The target is a transcriptional regulator from the archaeon Caldisphaera, or possibly a single domain of it. The site in question combines helices, loops and strands, and the binder is a 119-residue nanobody.

Target sequence: MSTIIKDILVYFEEQGPMSPGDVAQKLNVPRYKVLATIQCLSELGFLESLYSRGSYKIYQISLLGKNALERLKSEESLRDILEESLMNENLLKNNEKGKAEA

Starting nanobody: EVQLLESGGGLVQPGGSLRLSCAASGRTISSLYLAWFRQAPGKERELVSEIRRDGSTDYADSVKGRFTISRDNSKNTLYLQMNSLKPEDTAVYYCNALELSYRGVTEYWGQGTLVTVSS

Numbering runs sequentially along each chain rather than following an antibody scheme. Every structure and binding outcome here is computed, not measured. The starting nanobody, which cannot be placed reliably on the target, is the first running best.

## Candidate 1: D54→Y + E107→R

For binding to the target, D54→Y + E107→R is predicted to be harmful. Two acids go, one in CDR2 and one in CDR3, making the nanobody more positive. Neither design docks convincingly, so there are no trustworthy contacts to explain the result.

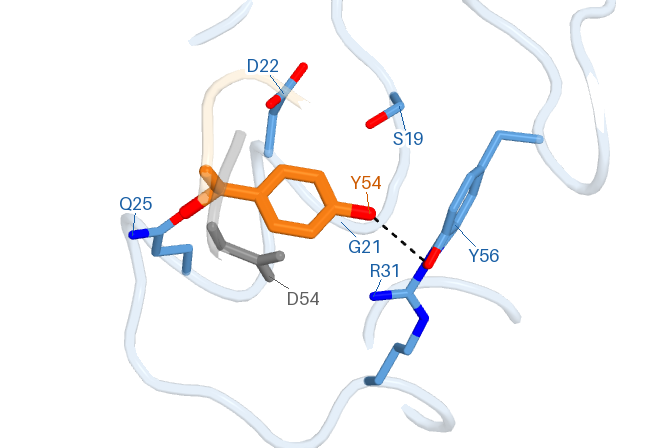
D54→Y near target S19, D22 and R31, with the old side chain gray, the new one orange and target residues blue. Here and below, any dashes link polar atoms that lie close in one sampled model; the text goes by what most predictions agree on, which may be fewer bonds.

## Candidate 2: L34→I + R53→Y

The L34→I + R53→Y variant is expected to bind less strongly than the running best. CDR1 gains a β-branched side chain and CDR2 trades a positive charge for a ring. The pose remains uncertain, leaving the cause unknown.

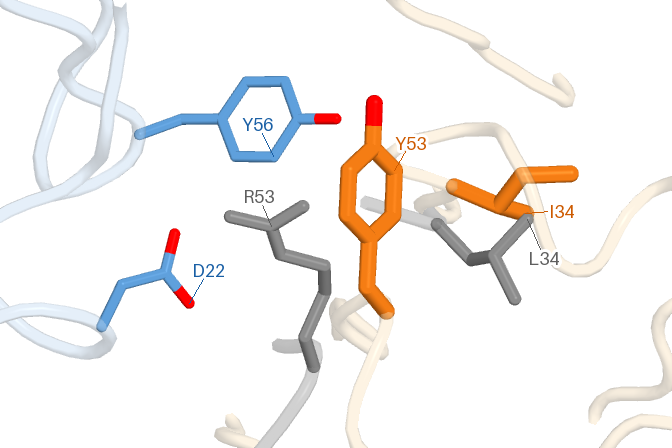
L34→I + R53→Y with target D22 and Y56.

## Candidate 3: Y33→A + L98→S

In silico, Y33→A + L98→S should lower affinity for the target. Shrinking these CDR1 and CDR3 side chains removes surface that could be buried, but without a dependable pose that explanation is a guess.

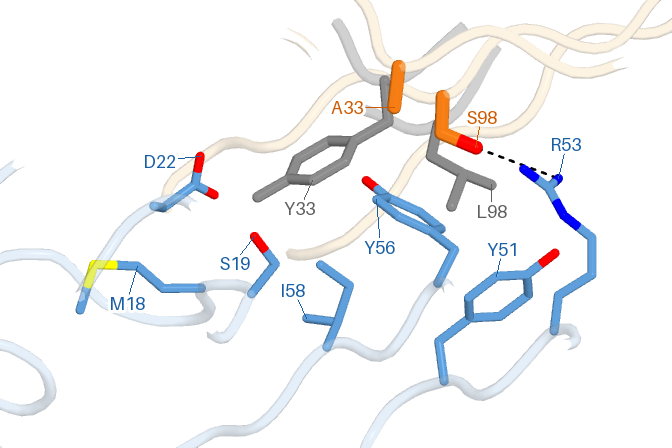
Y33→A + L98→S with target S19, D22, Y51, Y56 and I58.

## Candidate 4: E50→T + Y102→K

E50→T + Y102→K is predicted to benefit binding, and becomes the running best. A credible pose now emerges. In CDR2, T50 rests against target Y56, while in CDR3, K102 hydrogen-bonds to the backbone of target E14. A small neutral residue plausibly suits the aromatic ring, and a lysine the acidic stretch at target E13 and E14, though their contributions cannot be separated.

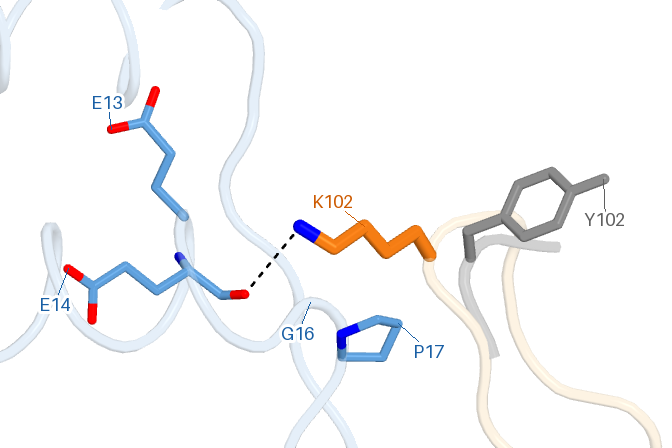
Y102→K with target E13, E14, G16 and P17.

## Candidate 5: N96→I + L98→A

The N96→I + L98→A variant is modelled as binding far less strongly than the running best. In the parent's CDR3, N96 hydrogen-bonds to target Y56, and L98 nestles among target Y51, Y56 and I58. Isoleucine cannot make that bond and alanine fills little of that space. The pose becomes unreliable again, and either loss could be responsible.

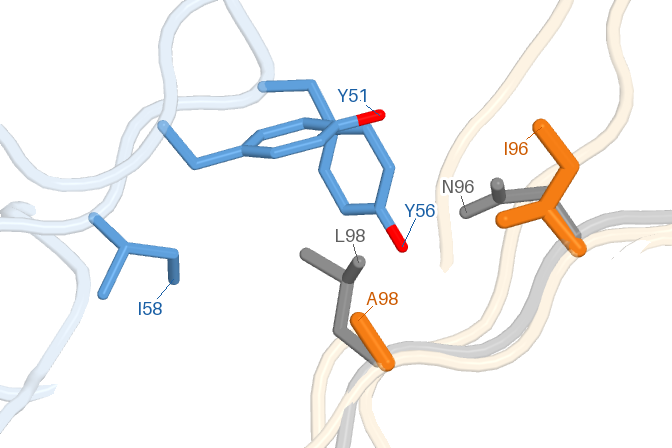
N96→I + L98→A laid onto the earlier design's pose, with target Y51, Y56 and I58.

## Candidate 6: R52→E

In silico, R52→E should greatly raise affinity, and it is carried forward. This CDR2 arginine sits close to target R31, positive against positive. Glutamate instead forms a salt bridge with R31 and a hydrogen bond with target S19. Turning repulsion into attraction apparently outweighs both the nearby acid of target D22 and the lost contact between binder Y33 and target Y56.

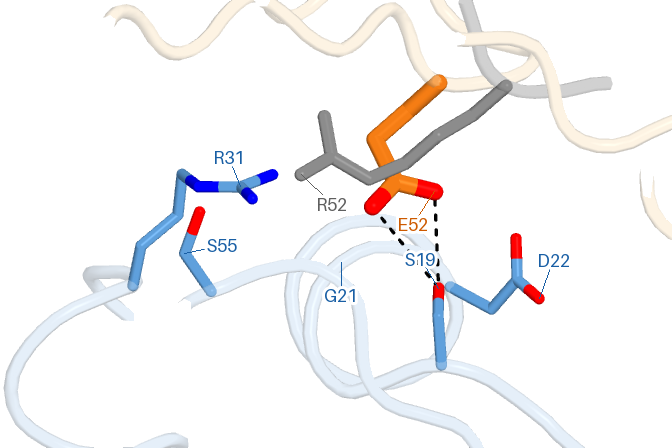
R52→E with target S19, D22 and R31.

## Candidate 7: Y33→H + L34→M

For binding, Y33→H + L34→M is computed to be beneficial, giving a new running best. In CDR1, histidine keeps the tyrosine's contact with target S19, its hydrogen bond to D22 and its backbone bond to Y56, but no longer leans on D22 or I58. M34, like the leucine, only grazes target Y56. Binder K102 picks up contact with target Q15. These shifts do not clearly explain the gain or show which change supplies it.

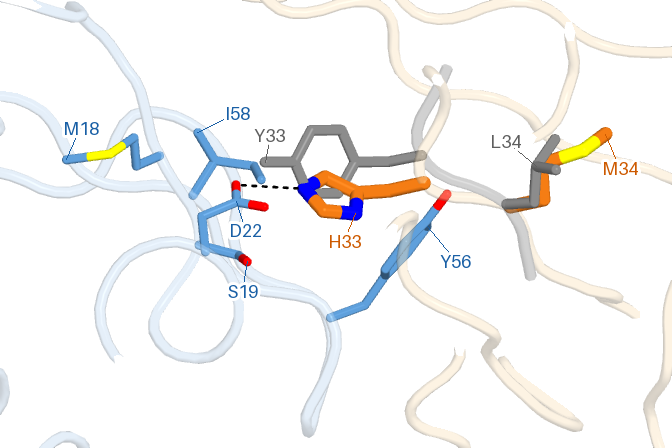
Y33→H + L34→M with target S19, D22, Y56 and I58.

## Candidate 8: N96→H

The N96→H variant is expected to bind less strongly than the running best. Asparagine hydrogen-bonds to target Y56 alone, whereas histidine bonds to and presses against both Y51 and Y56. Binder D54 and S56 also engage target R31, while binder H33 shifts from target S19 to Y56. The added contacts do not account for a loss, though the ring may be too bulky here.

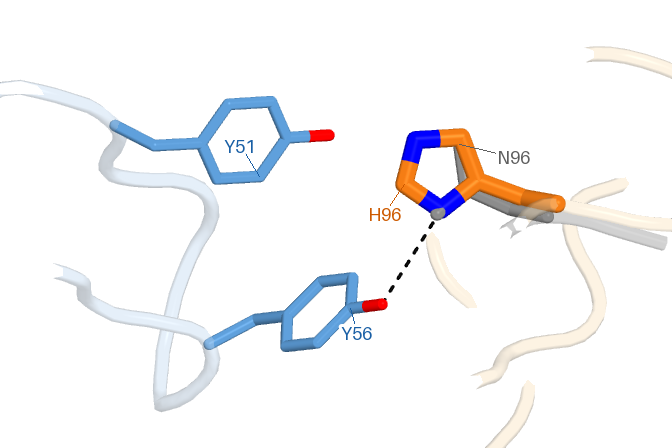
N96→H with target Y51 and Y56.

## Candidate 9: L100→P

In silico, L100→P should lower affinity. This CDR3 leucine spans target P17, M18 and I58, and proline reaches only P17. Small gains elsewhere, including a bond from binder E52 to the backbone of target G21, seem not to repay the lost hydrophobic coverage. Proline may also constrain the loop.

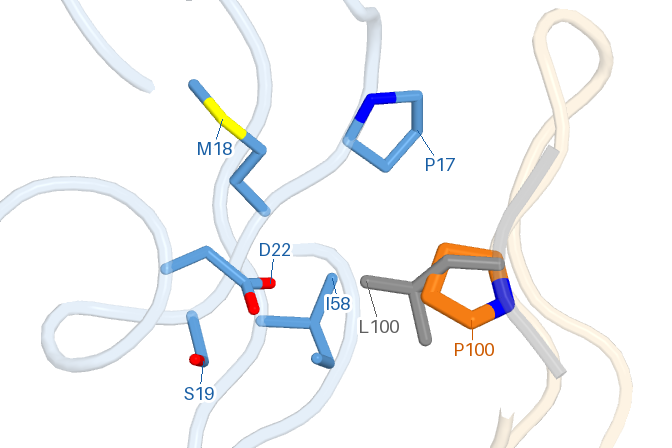
L100→P with target P17, M18 and I58.

## Candidate 10: L100→S

L100→S is predicted to harm binding. Serine hydrogen-bonds to the backbone of target P17 but gives up all the leucine's nonpolar contacts. Since serine and proline both fall short, the likely common cause is the uncovered hydrophobic patch rather than backbone rigidity.

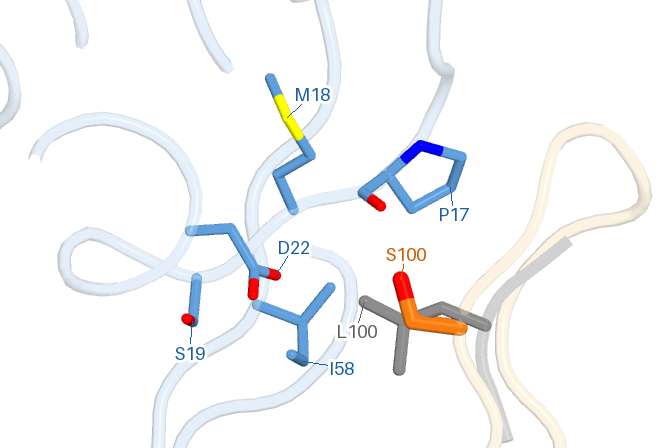
L100→S with target P17, M18 and I58.

## Candidate 11: E107→D

The E107→D variant is computed to bind far less strongly than the running best. The CDR3 glutamate both lies against target Y51 and hydrogen-bonds to it. Aspartate keeps the charge and the contact but, one methylene shorter, loses the bond. That suggests reach matters here and negative charge alone is not enough.

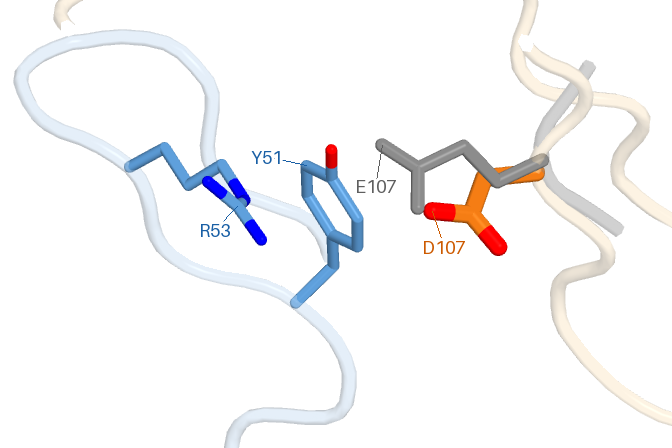
E107→D with target Y51 and R53.

## Candidate 12: E52→D + N96→R

In silico, E52→D + N96→R should sharply lower affinity. The shorter acid abandons target S19 and R31 and bonds to Y56 instead, while R96 bonds to target Y51 in place of Y56. Binder H33 loses its backbone bond to target Y56, and binder A35 loses contact with that ring. The broken salt bridge is a likely culprit, but the bulky arginine may contribute.

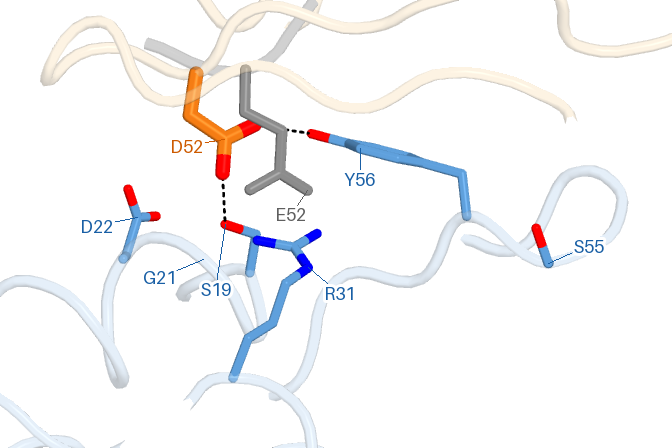
E52→D with target S19, R31 and Y56.

## Candidate 13: A35→M + K102→D

For binding, A35→M + K102→D is modelled as harmful. In CDR1, methionine extends the alanine's contact with target Y56 to Y51, but binder F37 loses its contact with Y56 and binder H33 its backbone bond. D102 lets go of target E14 and Q15, merely brushing P17. Crowding around Y56 or an acid near the target's glutamates could each explain the drop.

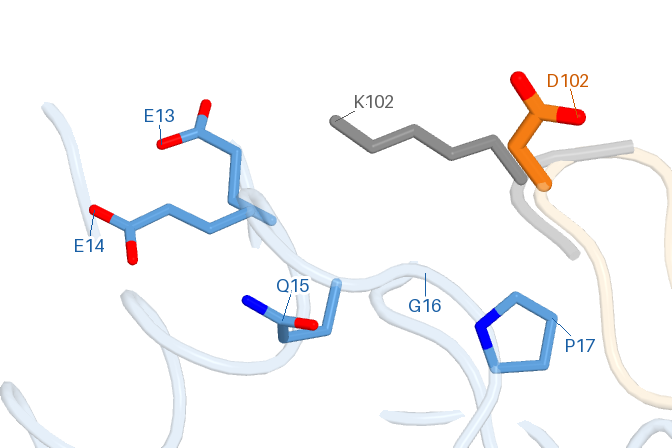
K102→D with target E13, E14, Q15 and P17.

## Candidate 14: S101→A + K102→R

The S101→A + K102→R variant is expected to bind about as strongly as the running best, which stays in place. Either residue at CDR3 position 101 only skims target P17. Arginine preserves the lysine's bond to the backbone of target E14 while dropping the Q15 contact, so either basic side chain appears adequate.

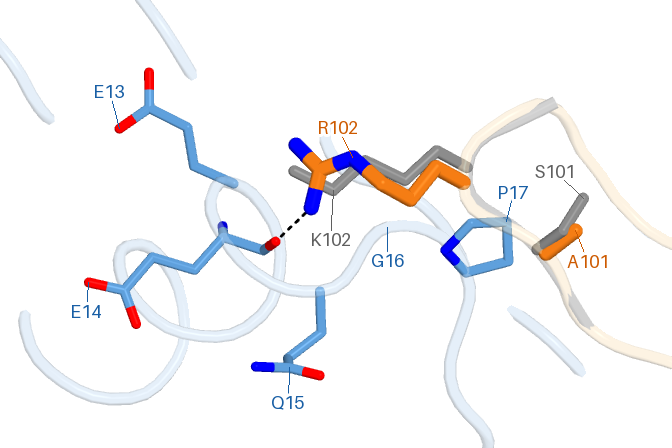
S101→A + K102→R with target E14, Q15 and P17.

## Candidate 15: R53→N

In silico, R53→N should leave affinity about the same, and it is not kept. In CDR2, a salt bridge with target D22 gives way to a hydrogen bond with D22 and a backbone bond with target Q25. Binder D54 pairs with target R31, and binder E52 reaches target G21. The new polar contacts seem to offset the lost one.

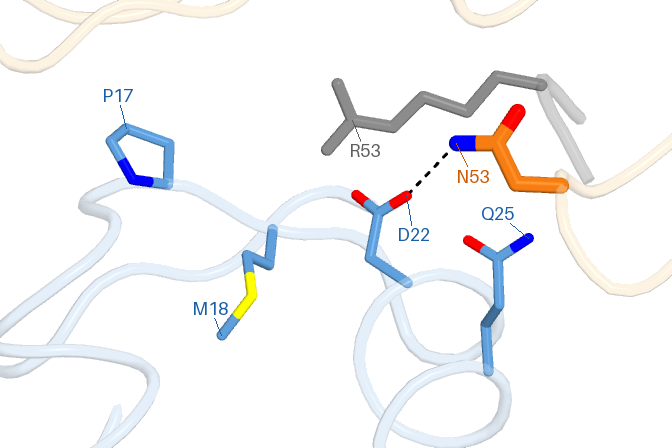
R53→N with target D22 and Q25.

## Candidate 16: S101→R

S101→R is predicted to be inconsequential for binding, so serine stays. Arginine, like serine and alanine, makes only glancing contact with target P17, suggesting a largely exposed position. Binder K102 slips off target Q15 at no evident cost.

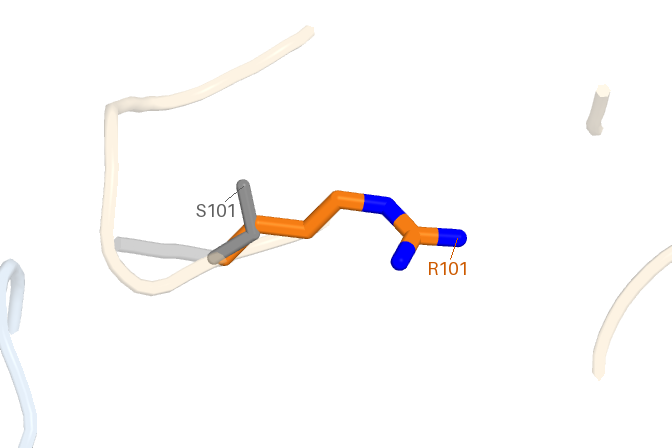
S101→R, with no target residue close enough to be drawn.

## Candidate 17: T50→N + E107→N

The T50→N + E107→N variant is computed to bind far less strongly than the running best. N50 stays against target Y56 and adds a hydrogen bond to target S55, but N107 loses the bond to target Y51 and scarcely meets the ring. The resemblance to E107→D points to position 107, although N50 is not tested alone.

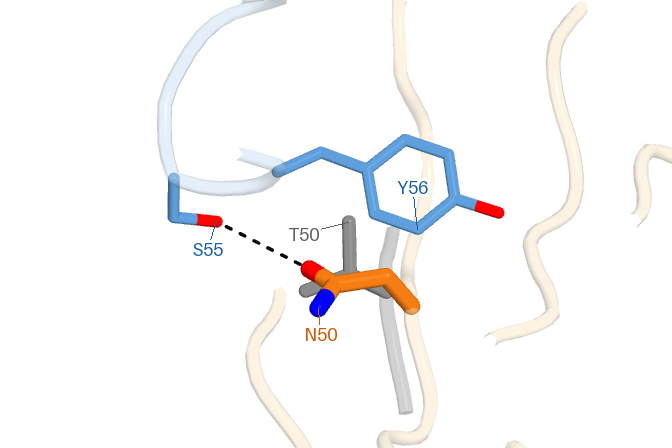
T50→N with target S55 and Y56.

## What this target wants

The best design overall is candidate 7, carrying Y33→H + L34→M + E50→T + R52→E + Y102→K. It has a confidently modelled interface and is predicted to bind far better than the start.

Final nanobody: EVQLLESGGGLVQPGGSLRLSCAASGRTISSLHMAWFRQAPGKERELVSTIERDGSTDYADSVKGRFTISRDNSKNTLYLQMNSLKPEDTAVYYCNALELSKRGVTEYWGQGTLVTVSS

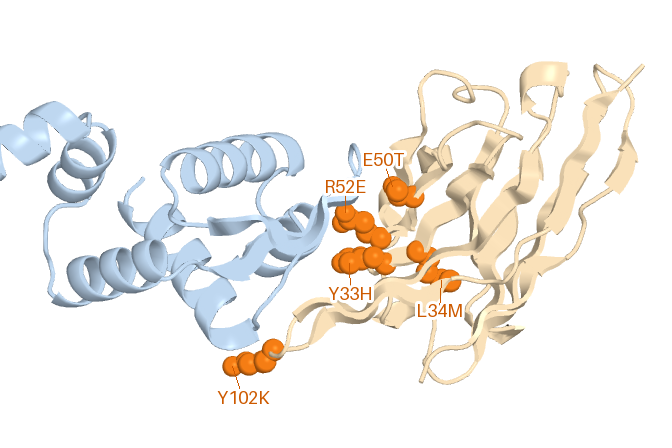
The final complex, with the target pale blue, the binder pale orange and side chains that differ from the start as orange spheres.

The predictions favor a close fit around target Y56, which binder A35, F37, L47, T50 and L98 surround and to which N96 and the H33 backbone hydrogen-bond. They also favor substantial hydrophobic side chains in CDR3, with L98 against target Y51, Y56 and I58, and L100 across target P17, M18 and I58. Binder V105 adds contact with target L50 and I58, though it is never varied.

Around that core, the predictions favor polar groups of matching charge and sufficient length: glutamate at binder 52 for target R31 and S19, glutamate at 107 for target Y51, and lysine or arginine at 102 for the backbone of target E14. Binder H33 and R53 both engage target D22, although asparagine serves about as well at 53, and position 101 tolerates small and large residues alike.

The predictions disfavor a positive charge facing target R31, shortening either glutamate and shrinking L100. With less certainty, since most of these changes come in pairs, they also argue against shrinking L98, replacing N96, adding bulk at 35 and placing an acid at 102.